# Designing a nanobody against a Massilia antibiotic biosynthesis monooxygenase

The target, antibiotic biosynthesis monooxygenase from Massilia: MTGTAFIITFTTRPEAASDFRAMLENLKRDLPAVAGCRGVSIFRAKDDPAVFTLVEQWDSEQAHKAHIDRLTGSGGWDAIAACLLEPPSGRYVSQL

The starting nanobody, numbered sequentially along its chain: QVQLQESGGGLVQAGGSLRLSCAASGSISKLLSMDWDRQAPGKQRELVATILSDGSAIYADSVKGRFTISRDNAKNTVYLQMNSLKPEDTAVYYCNARVAADPASFEQYWGQGTQVTVSS

Here is the predicted structure of the unmutated complex.
């Protein structure tokens, strides 16, 4: 089944990097159980402890968008955004 | 578009209090948070306090116990009550709003800033 990947890079406020890493550890455990999620890989930049990249595998863009809508409605996205220095950059990608 | 208007800054003696206000208007239906940041001369801008959509608050360690952020949802206004002010609190205080944007991002909007000066 063809799916989609979502690649997103977060840059945290320096003082929030440790708390954010803890959030990502929870996300790594919890995200694969979300409807339409196939998995997630989480990377930390070697040259900057405040920069994290996620590669998320989804059944479709619609499944990912539904997850983001639910996270926003429950306040989960608010909590993530509060840790960030700047807006994250993300995009849907296809595997070659 | 979101517009932010700060007010309430001024000159105050050490140990005194001030209350800052930030009124938000415009397209605020997807508001994630509102923050107060500050920037002292020659220093980087730093977070002071944020209030999330569920009303919970996050504070910088340097202001915990002295500052309180609150929100009046009917007026789309956030407040920063600053007590026990110190000369180190002297800065321009900026209101910042974060509004959800696709995909999994946000836009930031800043006010013009309001000066707080704490004399010893």
């Amino acid at each position: 089944m063809t799916g989609t990947a979502f690649i997103i890079t977060f840059t945290t406020r320096p003082e929030a990097a440790s708390d954010f890493r803890a959030m990502l550890e929870n996300l790594k455990r919890d995200l694969p159980a979300v409807a339409g999620c196939r998995g997630v890989s989480i990377f930390r930049a070697k040259d900057d402890p405040a920069v994290f990249t996620l590669v998320e595998q989804w059944d479709s863009e619609q499944a990912h968008k539904a997850h983001i809508d639910r996270l926003t409605g429950s306040g989960g996205w608010d909590a993530i955004a509060a840790c960030l220095l700047e807006p994250p950059s993300g995009r849907y990608v296809s595997q070659l | 578009q979101v517009q932010l208007q700060e007010s309430g800054g001024g000159l105050v003696q050490a140990g005194g209090s001030l209350r800052l206000s930030c009124a938000a208007s415009g397209s605020i239906s997807k508001l994630l948070s509102m923050d107060w940041d500050r920037q002292a001369p020659g220093k980087q801008r730093e977070l002071v306090a944020t209030i999330l959509s569920d009303g919970s608050a996050i504070y910088a360690d340097s202001v915990k116990g002295r500052f309180t952020i609150s929100r009046d949802n009917a007026k789309n206004t956030v407040y920063l009550q600053m007590n026990s002010l110190k000369p180190e609190d002297t800065a321009v205080y900026y209101c910042n709003a974060r509004v959800a944007a696709d995909p999994a991002s946000f836009e930031q909007y800043w006010g013009q800033g309001t000066q707080v000066t704490v004399s010893s």

All structures here are computer models, and every effect on binding is predicted from their interfaces rather than measured.

## 1. D35N and R98L

The binder's D35, in CDR1, forms a salt bridge with target R13. R98, in CDR3, lies near that same positive residue and hydrogen-bonds to the target backbone at A81 and L84.

With both replaced, computed binding goes down sharply, and no reliable pose emerges. Asparagine lacks the charge for the bridge and leucine's side chain cannot hydrogen-bond, so either loss could be responsible.

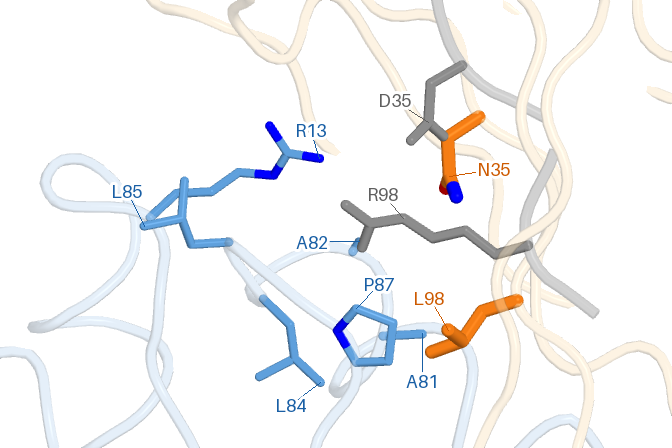
R98L and D35N near target R13, A81 and L84, with old side chains in gray, new ones in orange and target residues in blue. Only one of the repeated predictions is pictured each time, with dashes for its possible hydrogen bonds; only those that persist from model to model count as bonds in the text.

## 2. L32V and L52H

In the parent, still the starting nanobody, CDR1's L32 rests against helical target residues W77 and D78. CDR2's L52 also touches D78.

This is a much poorer predicted binder, and the model cannot place it confidently. Valine may fall short of the helix, or polar histidine may fit badly where leucine was.

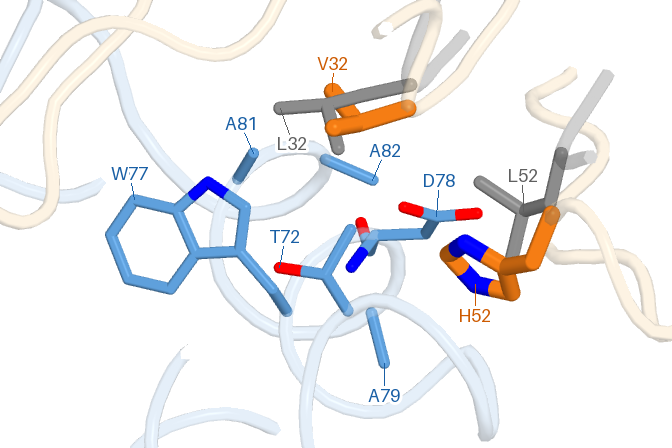
L32V and L52H beside target W77, D78 and A79.

## 3. L32Y and S53A

L32 covers target W77 and D78, while S53 in CDR2 hydrogen-bonds to D78 through both side chain and backbone.

Computed binding drops steeply, leaving no trustworthy pose. Alanine removes the hydroxyl and tyrosine may crowd the helix, but these effects cannot be separated.

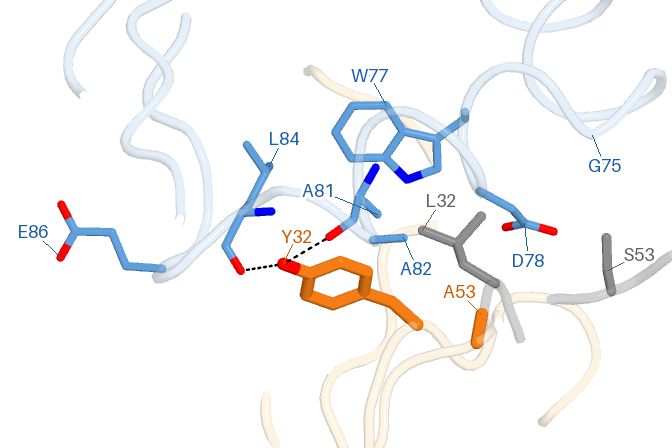
L32Y and S53A with target W77, D78 and A81.

## 4. S105T and F106L

Both positions are in CDR3. S105 hydrogen-bonds with target W77 and the backbone of P88, and F106 lies across A81 and the loop residues L84, E86, P87 and P88.

The pair gives a far poorer predicted binder with no settled binding mode. The replacements look conservative, but threonine adds a branch next to the backbone and leucine gives up a broad, flat ring. Either might upset a close fit.

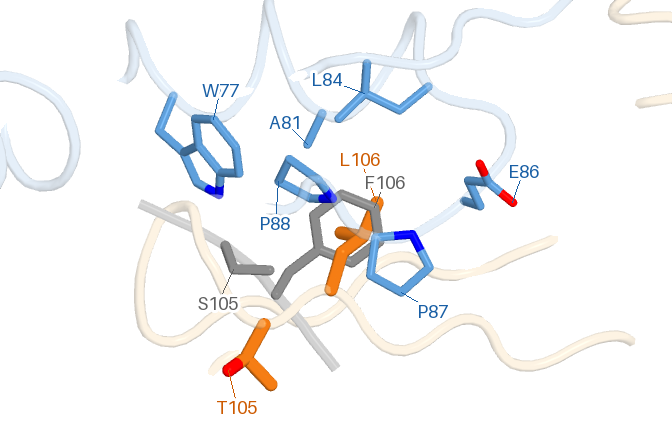
F106L and S105T among target W77, A81, L84, P87 and P88.

## 5. A104L

CDR3's A104 touches target F6, on a strand, and I68, on a helix.

Computed binding goes up substantially, and this design becomes the parent. Leucine keeps those neighbors and also reaches W77, probably filling hydrophobic space that alanine left empty.

The rest of the interface adjusts. Binder L47 and I58 pick up target E15 and D19 respectively, although binder E46 comes close to the like-charged E15. P103 leaves F6, S105 loses its hydrogen bond to P88, and S53 loses its backbone bond to D78.

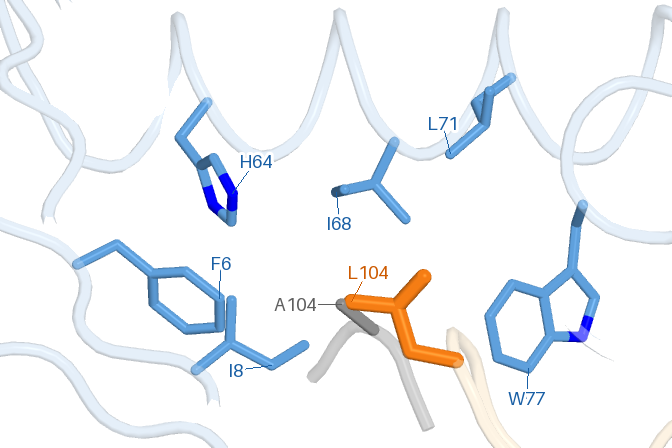
A104L with target F6, I8, I68 and W77.

## 6. L32D and R98K

L32 sits against target W77 and D78. In this parent, R98 hydrogen-bonds to the backbone of A81, A82 and L84.

The result is a poorer predicted binder. D32 trades nonpolar packing for a negative charge beside D78, which plausibly repels it. K98 touches A81 but retains only the hydrogen bond to L84, and binder N96 loses its bond to target R13.

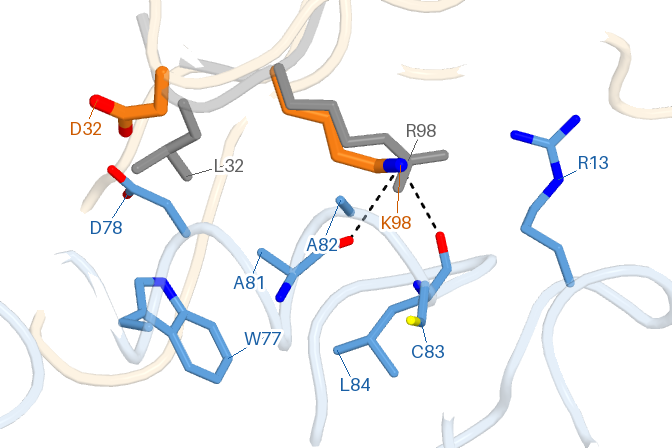
R98K and L32D near target R13, D78, A81 and L84.

## 7. S53R and D102G

S53 hydrogen-bonds to target D78, whereas D102 in CDR3 has no consistent contact with the target.

Together they make a better predicted binder, so both join A104L in the parent. R53 forms a salt bridge with D78, and G102 remains out of contact. Binder F106 gains packing against W77, while the I58 contact with D19 and the N96 bond to R13 disappear. Charge pairing is an appealing explanation, though glycine could also help by freeing the loop or removing an acid.

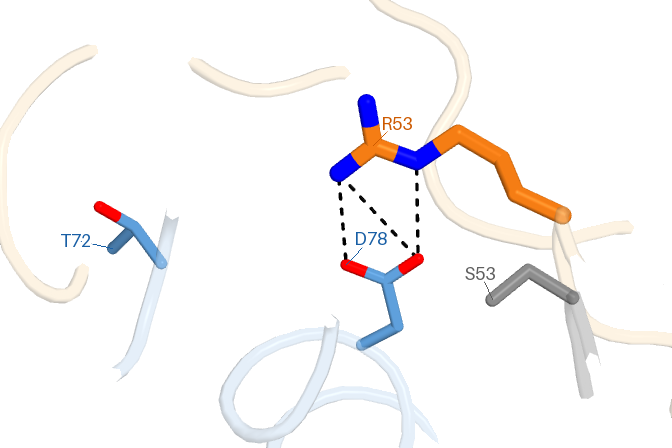
S53R with target T72 and D78.

## 8. L32W and I58H

L32 contacts target W77 and D78, and CDR2's I58 now has no lasting partner on the target.

Computed binding falls a long way, and the pose becomes uncertain. Tryptophan may be too large for the space against the helix, although an indirect effect of H58 cannot be excluded.

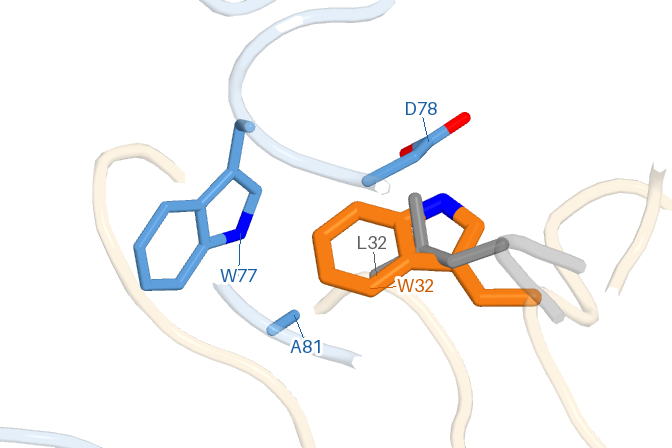
L32W beside target W77, D78 and A81.

## 9. R98K

R98 hydrogen-bonds to the target backbone at A81 and L84, with R13 nearby.

Computed binding is essentially unchanged, and the parent keeps arginine. Lysine preserves the L84 bond and packs against A81, so a long, positive hydrogen-bond donor of either kind seems to serve. This points to L32D as the likelier problem in design 6, though that design had a different parent.

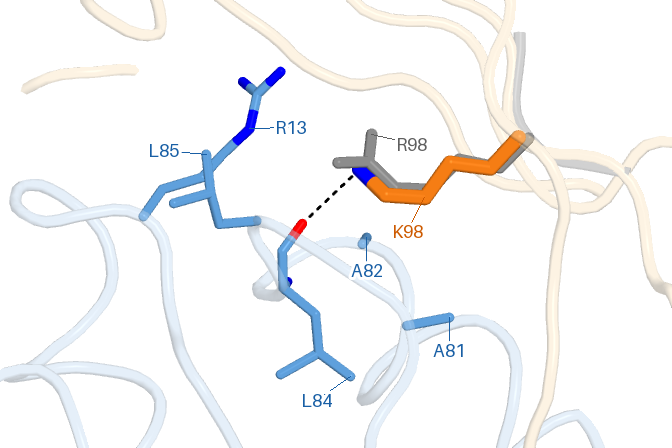
R98K near target R13, A81 and L84.

## 10. R53Y and R98Y

The binder's R53 pairs with target D78, and its R98 holds the backbone of A81 and L84.

Replacing both yields a much poorer predicted binder, which docks in a different pose. Y53 now meets target D69 and G73, while Y98 lies against target A35 and R70. Removing both polar anchors together probably leaves too little to hold the original orientation.

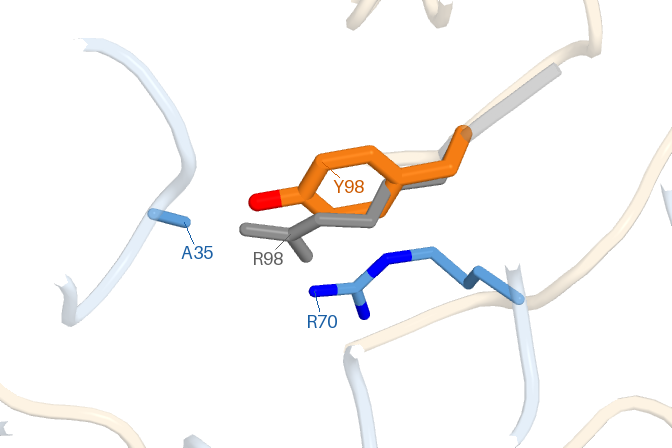
R98Y with target A35 and R70, the old binder overlaid on the new pose.

## 11. R53D and N96E

R53 makes the salt bridge to target D78, and CDR3's N96 only grazes target R13.

Computed binding goes down heavily. E96 does form a salt bridge with R13, but D53 now faces D78 with the same charge. Turning that attraction into repulsion is the likely cost, although E96 may also crowd the binder's other acids around R13.

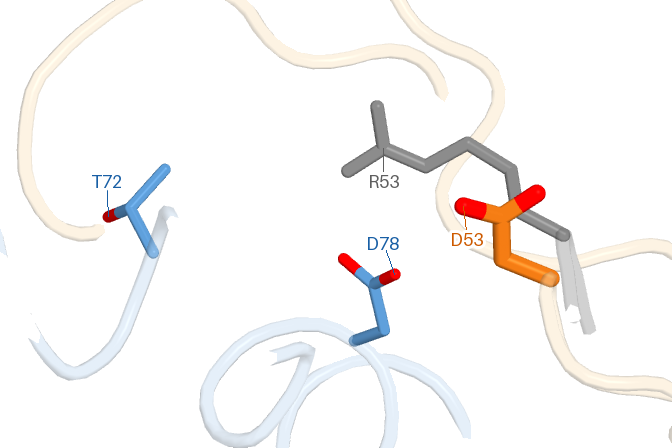
R53D with target T72 and D78.

## 12. L32G and D35N

These replacements affect L32's packing on target W77 and D78, and D35's salt bridge to R13.

The design is neither a better nor a poorer predicted binder to any clear degree, and the parent stays. G32 and N35 hardly reach D78 and R13, respectively. Binder A60 gains contact with E15, while F106 loses W77 and Q108 loses a hydrogen bond to the L85 backbone.

The contacts do not explain why so much loss is tolerated. Apparently neither L32 nor D35 is essential in this parent, which casts suspicion on R98L in design 1 without proving it.

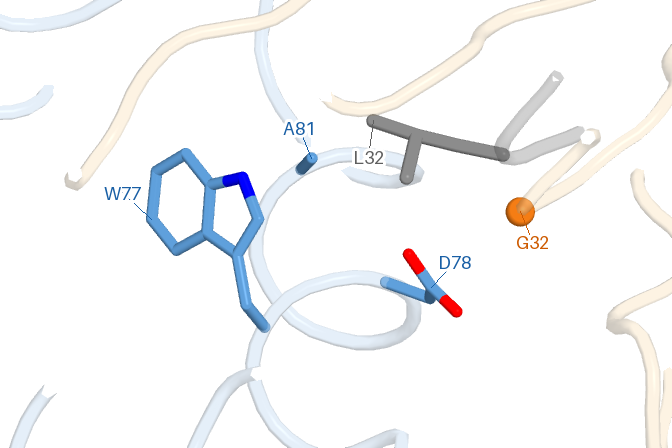
L32G beside target W77, D78 and A81.

## 13. F106P

The ring of F106 spans target W77, A81, L84, E86 and P87.

Proline makes this a far poorer predicted binder, with no dependable pose. It cannot cover the same surface, and it restricts the backbone, which may distort CDR3.

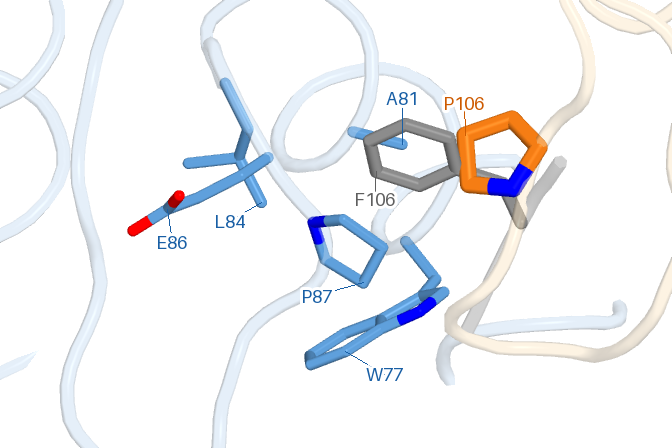
F106P among target W77, A81, L84, E86 and P87.

## 14. L32Y and L104F

L32 touches target W77 and D78, while L104 nestles among F6, I68 and W77.

Computed binding is much lower. F104 keeps leucine's neighbors and adds I8 and P88, and Y32 contacts D78 and A81 but not W77. F106 also loses W77, and Q108 loses its bond to L85. Either ring may be wedging the surfaces out of their best fit. Every design with an aromatic at 32 has fared badly so far, but always alongside another replacement.

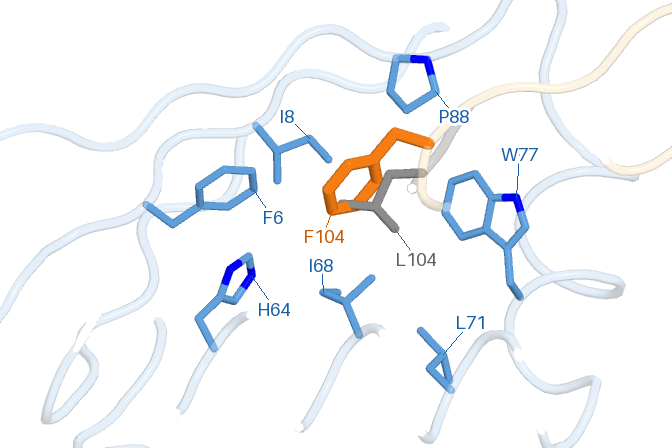
L104F with target F6, I8, I68, W77 and P88.

## 15. S56T and A100L

Neither S56 in CDR2 nor A100 in CDR3 makes a steady contact with the target.

Computed binding goes up, and both replacements pass into the parent. L100 reaches T72 on a target helix, while T56 stays out of contact. Binder R98 gains packing on A81 and L104 on I8, though F106 loses W77. The added nonpolar surface at 100 is the more likely contributor, but T56 is not tested separately.

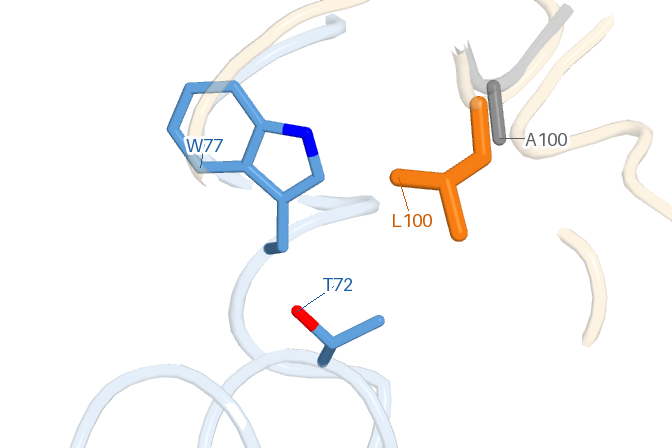
A100L with target T72 and W77.

## 16. F106L

In this parent, F106 lies against target A81, L84, E86 and P87.

With leucine there, the nanobody is a much poorer predicted binder and its pose shifts. L106 touches A81, P87 and P88 but misses L84 and E86. Binder L32 slides from W77 to A81, and both D35 and framework D37 lose their salt bridges to R13. The ring seems to set the position of the whole nanobody, so F106L alone could account for design 4.

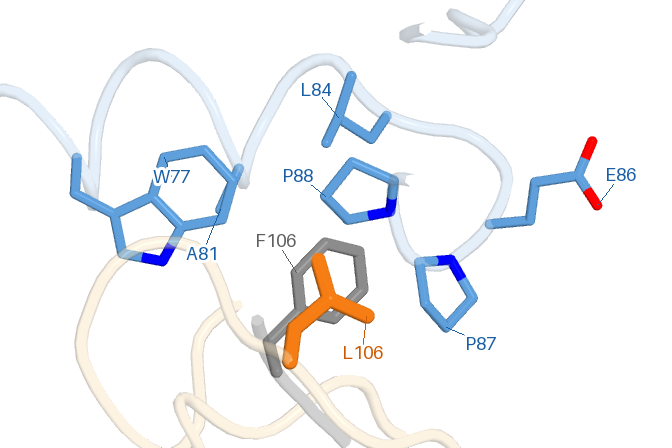
F106L among target A81, L84, E86, P87 and P88.

## What this target wants from a binder

Design 15 is the best overall, carrying S53R, S56T, A100L, D102G and A104L. It is a far better predicted binder than the start, with a confidently modelled interface.

Its sequence: QVQLQESGGGLVQAGGSLRLSCAASGSISKLLSMDWDRQAPGKQRELVATILRDGTAIYADSVKGRFTISRDNAKNTVYLQMNSLKPEDTAVYYCNARVLAGPLSFEQYWGQGTQVTVSS

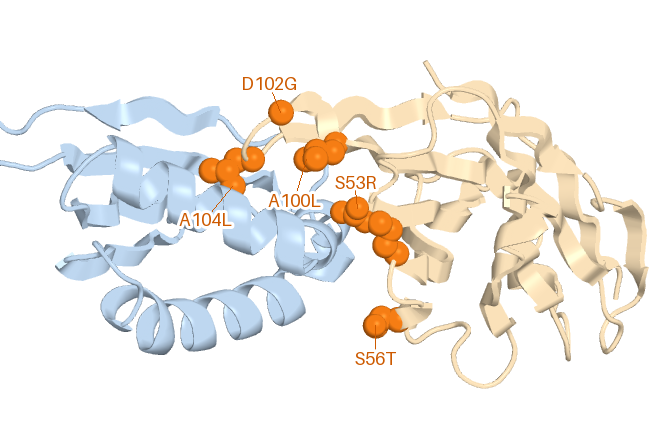
The whole final complex, with the target in pale blue, the binder in pale orange and side chains that differ from the start as orange spheres.

The predictions favor an interface carried mainly by CDR3. The best-supported choices are leucine at binder position 104, in the hydrophobic patch of target F6, I8, I68 and W77, and phenylalanine at 106, across A81 and the L84 to P87 loop. Leucine at 100, against target T72, appears useful too.

Around that core, they favor arginine at binder position 53, facing target D78, and arginine or lysine at 98, bonding to the backbone around L84. Binder D35 and D37 pair with target R13, although D35 and L32 can be given up together at little predicted cost.

The predictions argue most directly against leucine or proline at 106. On the weaker evidence of paired replacements, they also disfavor acids at 32 or 53 near target D78, aromatic bulk at 32 and possibly 104, and leucine or tyrosine at 98.